User: How can a small helical protein grip a surface that mixes acidic and basic side chains with exposed nonpolar patches? The target is a single-stranded DNA-binding protein from an unclassified Crossiella, and the binder has 63 residues.

Target: MLGDTMITLIGELVADPELRKTSTGTPVCNFTVTSPRRRYDRDAGCWQAALPLILRCTIWRGQAENFVASLREGDRLIVHGRLRPRTFTTSDGASRTALELEIAECGPSLLHSTAVPAPSHVHDEQDIDVDDDTQGHR

Starting binder: DKEKRKAVLQEIKDFRKQKLKQFAGLKKRYGLSKKQYKKEYKEYMDEIKQFAKKVLKENGLIQ

The two are predicted to dock like this:
Amino acid sequence: MLGDTMITLIGELVADPELRKTSTGTPVCNFTVTSPRRRYDRDAGCWQAALPLILRCTIWRGQAENFVASLREGDRLIVHGRLRPRTFTTSDGASRTALELEIAECGPSLLHSTAVPAPSHVHDEQDIDVDDDTQGHR
Amino acid sequence: DKEKRKAVLQEIKDFRKQKLKQFAGLKKRYGLSKKQYKKEYKEYMDEIKQFAKKVLKENGLIQ
Repeated sequence: MLGDTMITLIGELVADPELRKTSTGTPVCNFTVTSPRRRYDRDAGCWQAALPLILRCTIWRGQAENFVASLREGDRLIVHGRLRPRTFTTSDGASRTALELEIAECGPSLLHSTAVPAPSHVHDEQDIDVDDDTQGHR
Repeated sequence: DKEKRKAVLQEIKDFRKQKLKQFAGLKKRYGLSKKQYKKEYKEYMDEIKQFAKKVLKENGLIQ
């Protein structure tokens, strides 16, 4: 889309993710990724912790289900998605803009841990119980 | 509609619970300065409030 900014970030999940559904039944997960940063402290002559990068993320549908089944608090992950500005009015009438990442793709980082892919539940071909009338898009 | 209202309120409740859990996790994992703590707390609270307003409006439950 015109004006879209795609970014890739590597960081840690701050809490166990939980799946939720919109009022119309669409699966979604909101989560926060943080990335520790360091800067050189010239006075001390060494590297020290800097303020962490904190990014709020949203992931939808089948990928949200896979995400919640796959990752837990503290896990290192790679996220890739669309950076979206959100503007809202605070109770005192001020206007604020915040940034959120709408996830296109993500996965566990293998830098310090292993991962074994498992089949997605959304590929169940015998999902004949489409009697689940939620009609959610995946 | 009673069933629609119930689903919307549940969505708001779940969103709030998850956002507060994320804030608690962030606070636990990082030593935030007082200034940054206040900033992040306010951002999570504002996000919850705006989400609730948006979902209620989208479903005709408020103006």

Expert: It has to pair charges and cover nonpolar surface at once, here using two helices against a site made mostly of strands. All structures and binding effects that follow are computed, not measured. Each trial mutates the reference, the best binder so far.

User: Is tighter or looser binding predicted after Val8 to Leu and Arg29 to Gln?

Expert: Looser. Binder Arg29 forms salt bridges with target Glu12 and Glu73, which neutral Gln trades for a backbone hydrogen bond to target Leu13. Leu8 meets target Ser23 just as Val does, so the lost charge is the likelier cause.

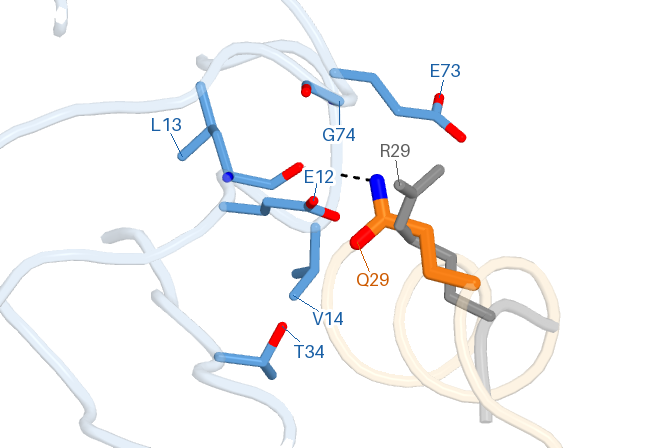
Arg29 to Gln near target Glu12, Leu13 and Glu73, with the old side chain gray, the new one orange and target residues blue. Only one of the repeated predictions is pictured each time, with dashes for its possible hydrogen bonds; the text counts only contacts that most of the models share.

User: Is the variant with Glu11 to Ile, Leu26 to Val, Arg29 to Thr and Glu40 to Ile predicted to be the better binder?

Expert: No, predicted far worse, with no reliable placement on the target. The mutations remove salt bridges to target Arg20, Glu12, Glu73 and Arg56, a plausible cause, though there are no new contacts to inspect.

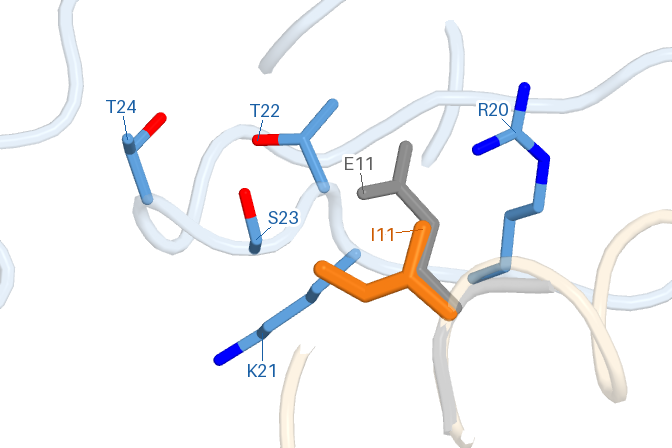
Glu11 to Ile, overlaid on the earlier design's pose, near target Arg20, Thr22 and Ser23.

User: What is the expected binding outcome of Glu11 to Asp and Tyr30 to Leu?

Expert: Probably improved binding, and both carry into the reference. The shorter Asp11 still pairs with target Arg20. Leu30 gives up a hydrogen bond to target Thr34 and contact with Pro36, but stays against Thr34 and Pro52 and reaches Ile54. An aliphatic side chain may suit that largely nonpolar patch.

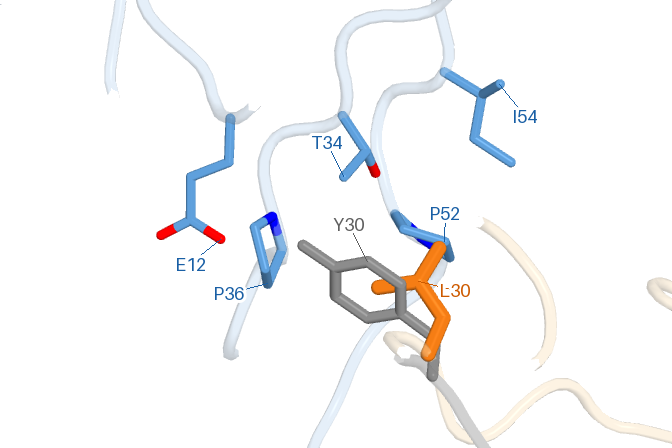
Tyr30 to Leu among target Thr34, Pro36, Pro52 and Ile54.

User: Say whether Lys21 to Asn, Gln36 to His, Glu40 to Asp and Glu47 to Gln raise predicted binding.

Expert: They don't; they lower it sharply. Asn21 loses the salt bridge to target Glu18, and Gln47 swaps those to target Arg56 and Arg86 for a hydrogen bond to Glu100. Asp40 keeps target Arg56 but leaves Ile54, while His36 loses a marginal contact. The missing charge pairs probably matter most.

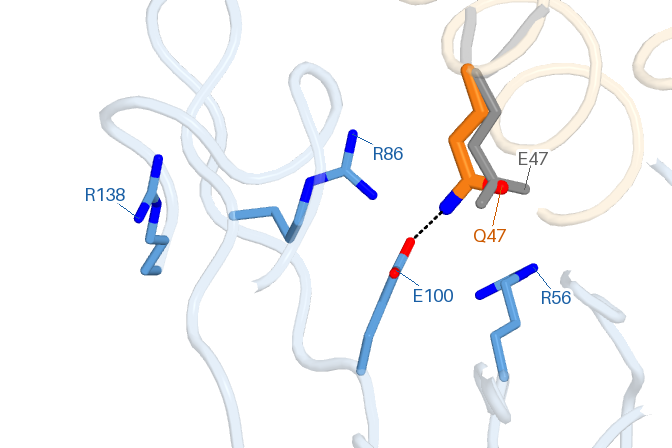
Glu47 to Gln near target Arg56, Arg86 and Glu100.

User: Do Phe15 to Met, Lys28 to Leu and Glu58 to Asp leave predicted affinity intact?

Expert: No, it drops. Leu28 cannot replace the lysine's salt bridge to target Glu73, and Met15 keeps target Arg20 but loses Asn30. Either could contribute. Binder position 58 has no lasting contact before or after.

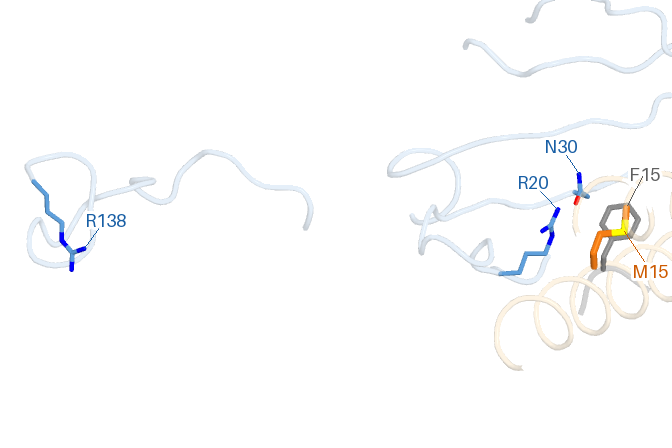
Phe15 to Met beside target Arg20 and Asn30.

User: Tell me whether Asp11 to Phe, Arg29 to Lys, Lys39 to Tyr and Lys42 to Leu leave predicted binding better or worse than the reference.

Expert: Much worse. Phe11 abandons the salt bridge to target Arg20 and lies against Lys21. Lys29 holds target Glu12 but not Glu73, suggesting that arginine's broad charged tip is needed to span both. Tyr39 and Leu42 only graze the target.

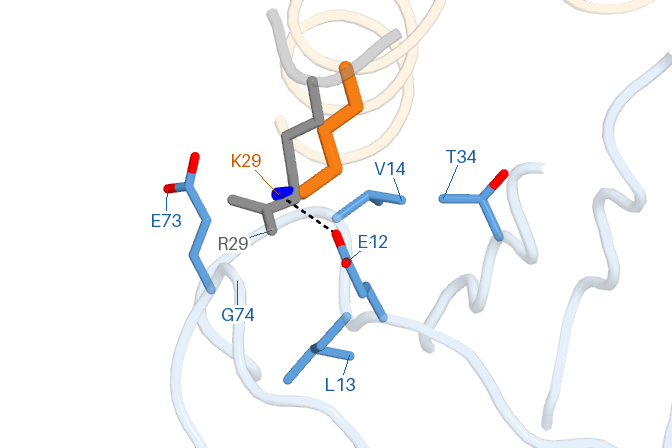
Arg29 to Lys near target Glu12, Val14 and Glu73.

User: Tighter or looser after Leu30 to His, Glu40 to Ala, Lys42 to Arg and Lys54 to Leu?

Expert: Looser, by prediction. Ala40 loses target Ile54 and Arg56. His30 hydrogen-bonds to target Thr34 but also leaves Ile54, Arg42 sits near the like-charged target Arg96, and Leu54 stays out of contact. The binder also shifts, separating its Asp11 from target Arg20, so blame is hard to assign.

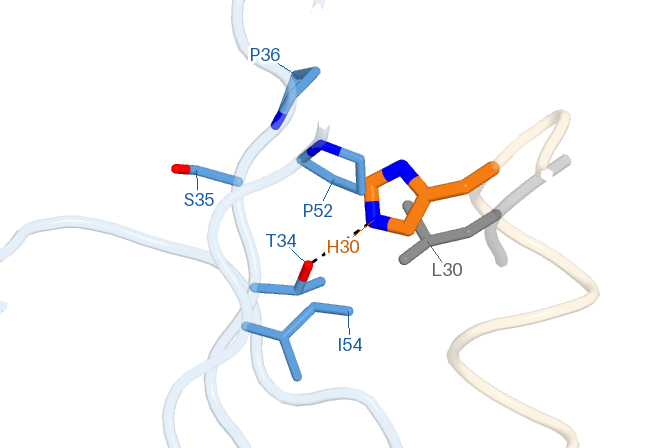
Leu30 to His near target Thr34, Pro52 and Ile54.

User: Is the variant with Phe51 to His, Lys54 to Glu and Glu58 to Lys the better binder?

Expert: Yes, predicted better, and it becomes the reference. Glu54 forms a salt bridge with target Arg86, where lysine had no stable contact; binder Glu47 releases that arginine, and binder Asp46 pairs with target Arg96. His51 has less contact with target Arg20 than Phe, and Lys58 touches nothing steadily. Better charge matching is the likely gain.

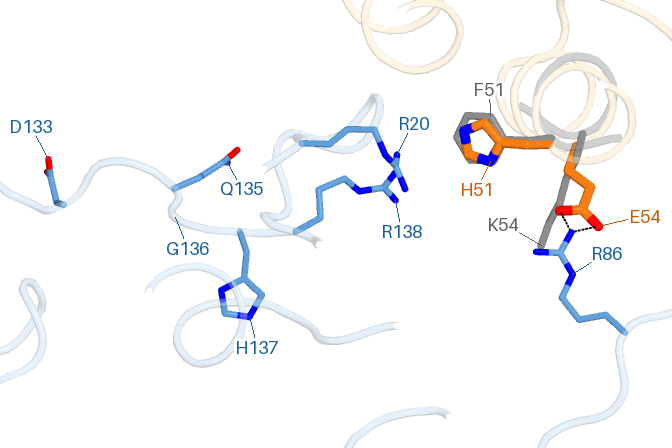
Lys54 to Glu and Phe51 to His near target Arg86 and Arg20.

User: What is the expected outcome of Asp14 to Arg, Phe15 to Met and Val55 to Gln?

Expert: Probably greatly diminished binding. All three keep their neighbors, though binder Asp11 loses its hydrogen bond to target Ser23. The contacts hardly explain so large a drop, but Arg14 puts positive charge against target Arg20, which may repel it.

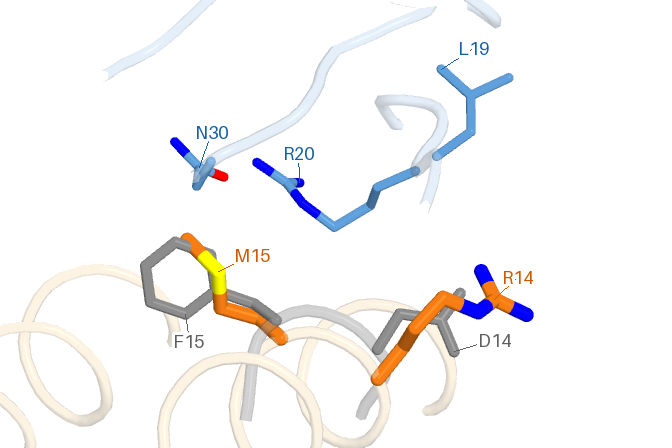
Phe15 to Met and Asp14 to Arg beside target Arg20 and Asn30.

User: Say whether Gln18 to Ile, Gln22 to Asn, Leu26 to Val and Tyr44 to Phe raise predicted binding.

Expert: They do, and all four join the reference. Ile18 extends its packing from target Glu18 to Arg20 and Asn30, and Val26 adds target Val14 to Ile54. Asn22 keeps a hydrogen bond to target Thr32 but drops those to the backbone, while Phe44 loses its bond to Thr32 and stays against Arg56. Binder Lys17 also pairs with target Glu18. Closer packing may outweigh the lost hydrogen bonds.

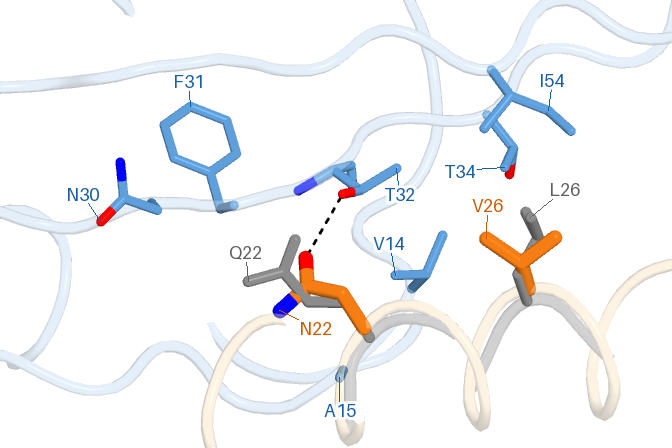
Gln22 to Asn and Leu26 to Val near target Val14, Thr32 and Ile54.

User: Do Gln36 to Ile and Lys42 to Arg leave affinity intact?

Expert: Yes, predicted affinity is about the same, so the reference stays. Ile36 only brushes target Leu51, where Gln rests more fully, and Arg42 loses a faint contact with target Thr90. Both positions seem peripheral.

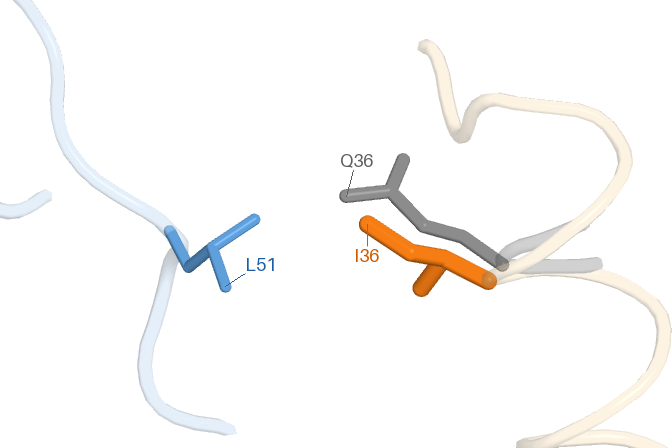
Gln36 to Ile beside target Leu51.

User: Tell me whether Gln50 to Ile and His51 to Asp leave binding better or worse.

Expert: Far worse in the prediction. Ile50 still lies on target Phe88, and Asp51 turns from target Arg20 to a salt bridge with Arg86. But the first helix loses contacts with target Arg20, Asn30 and Glu18. The new charge pair may come at the expense of the overall fit.

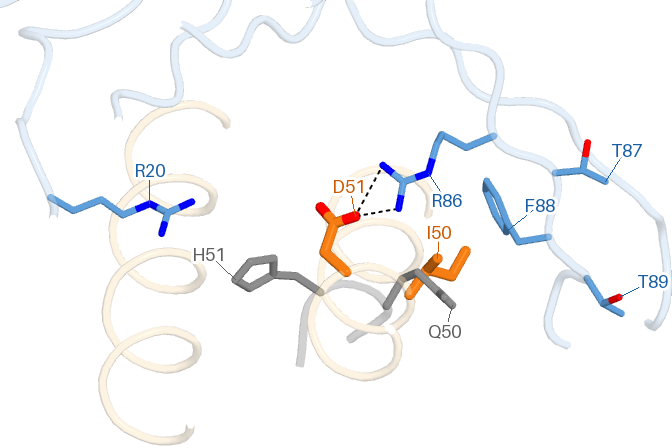
Gln50 to Ile and His51 to Asp near target Arg20, Arg86 and Phe88.

User: Tighter or looser after Ala7 to Phe and Lys28 to Ile?

Expert: Predicted looser. Phe7 finds no partner beyond target Ser23, which Ala already touches. Ile28 loses the salt bridge to target Glu73, as Leu did, which again points to a need for positive charge there.

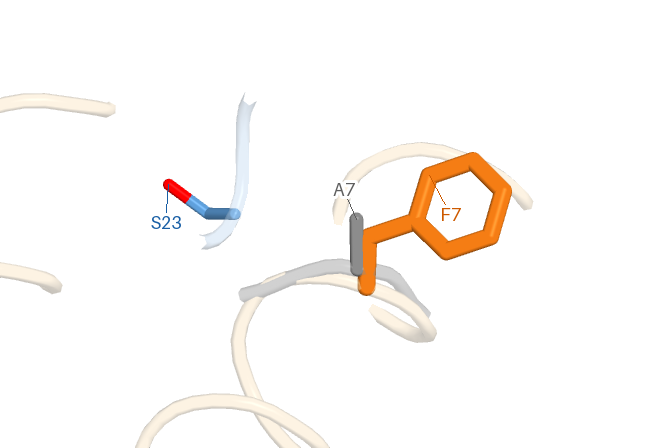
Ala7 to Phe beside target Ser23.

User: Is the variant with Phe15 to Tyr, Lys17 to Arg and Glu40 to Pro the better binder?

Expert: No, predicted worse. Tyr15 and Arg17 keep their predecessors' contacts, but Pro40 loses target Ile54 and the salt bridge to Arg56. Proline may also distort the second helix, making it the main suspect.

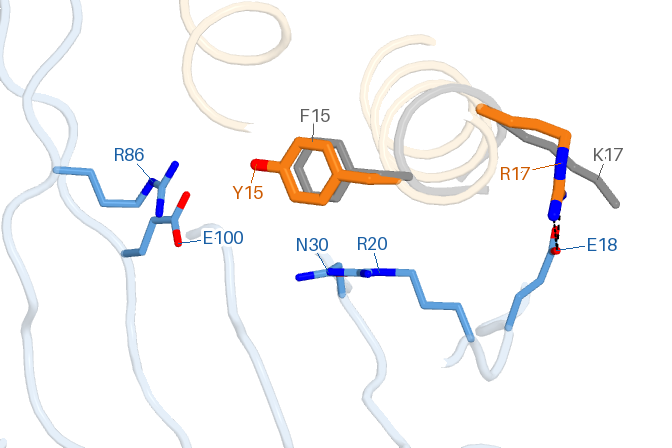
Phe15 to Tyr and Lys17 to Arg near target Glu18, Arg20 and Asn30.

User: What is the expected outcome of Asp11 to Glu, Lys17 to Arg, Asn22 to Gln and Gln50 to Val?

Expert: Probably diminished binding. Glu11 and Gln22 add hydrogen bonds to target Ser23 and Asn30, while Arg17 and Val50 keep the same partners. However, binder Asp14, Ile18 and Glu47 lose packing against target Arg20, Asn30 and Phe88, respectively. The longer side chains may hold the surfaces apart.

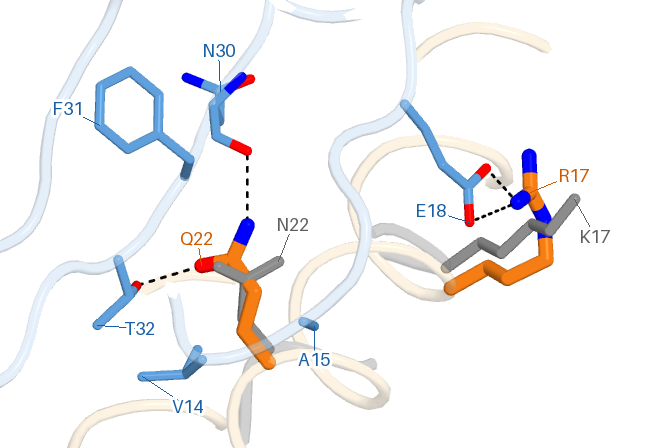
Asn22 to Gln and Lys17 to Arg near target Glu18, Asn30 and Thr32.

User: Say whether Asp11 to Tyr, Glu40 to Phe and Asn59 to Arg raise predicted binding.

Expert: They don't; they lower it greatly, and no dependable bound arrangement emerges. Aromatic rings replace the acids that pair with target Arg20 and Arg56, a likely cause. The asparagine that hydrogen-bonds to target Ser23 is also gone.

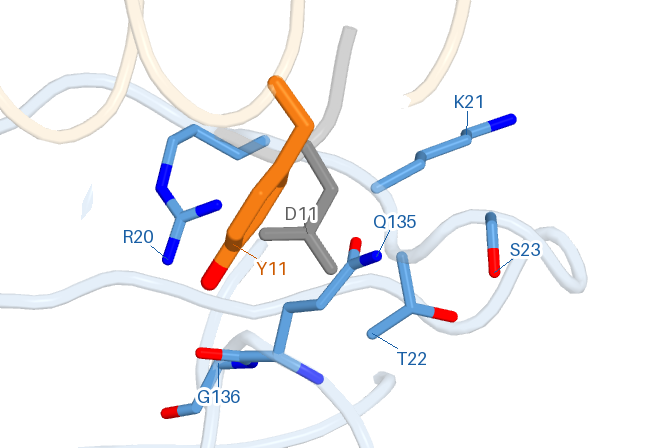
Asp11 to Tyr near target Arg20, Thr22 and Ser23.

User: Which design is best overall?

Expert: The reference from the tenth trial, carrying Asp11, Ile18, Asn22, Val26, Leu30, Phe44, His51, Glu54 and Lys58. It is predicted to bind far better than the starting design, with a confidently modelled interface.

Final binder: DKEKRKAVLQDIKDFRKIKLKNFAGVKKRLGLSKKQYKKEYKEFMDEIKQHAKEVLKKNGLIQ

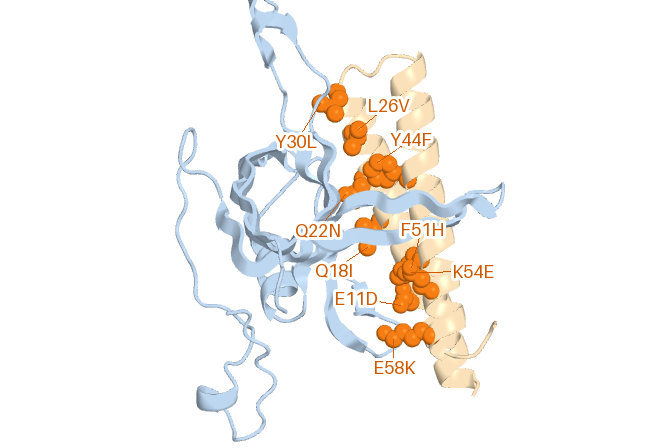
The final complex, with the target pale blue, the binder pale orange and side chains that differ from the start as orange spheres.

User: What does this target want from a binder?

Expert: The predictions favor matched charges around a compact nonpolar center, although every trial combines mutations, so individual roles are inferred.

On the binder's acidic side, Asp11 meets target Arg20, Glu40 and Glu47 meet Arg56, Asp46 meets Arg96, and Glu54 meets Arg86. On its basic side, Lys17 and Lys21 meet target Glu18, Lys28 meets Glu73, and Arg29 spans Glu12 and Glu73.

Between them, the predictions favor binder Phe15 and Ile18 over target Arg20 and Asn30, a short polar Asn22 at target Thr32, and aliphatic Val26 and Leu30 around target Ile54. Binder positions 36 and 42 appear tolerant.

They disfavor removing the charges at binder positions 11, 28, 29 and 40, placing a positive charge beside target Arg20, and adding salt bridges or hydrogen bonds at the cost of packing.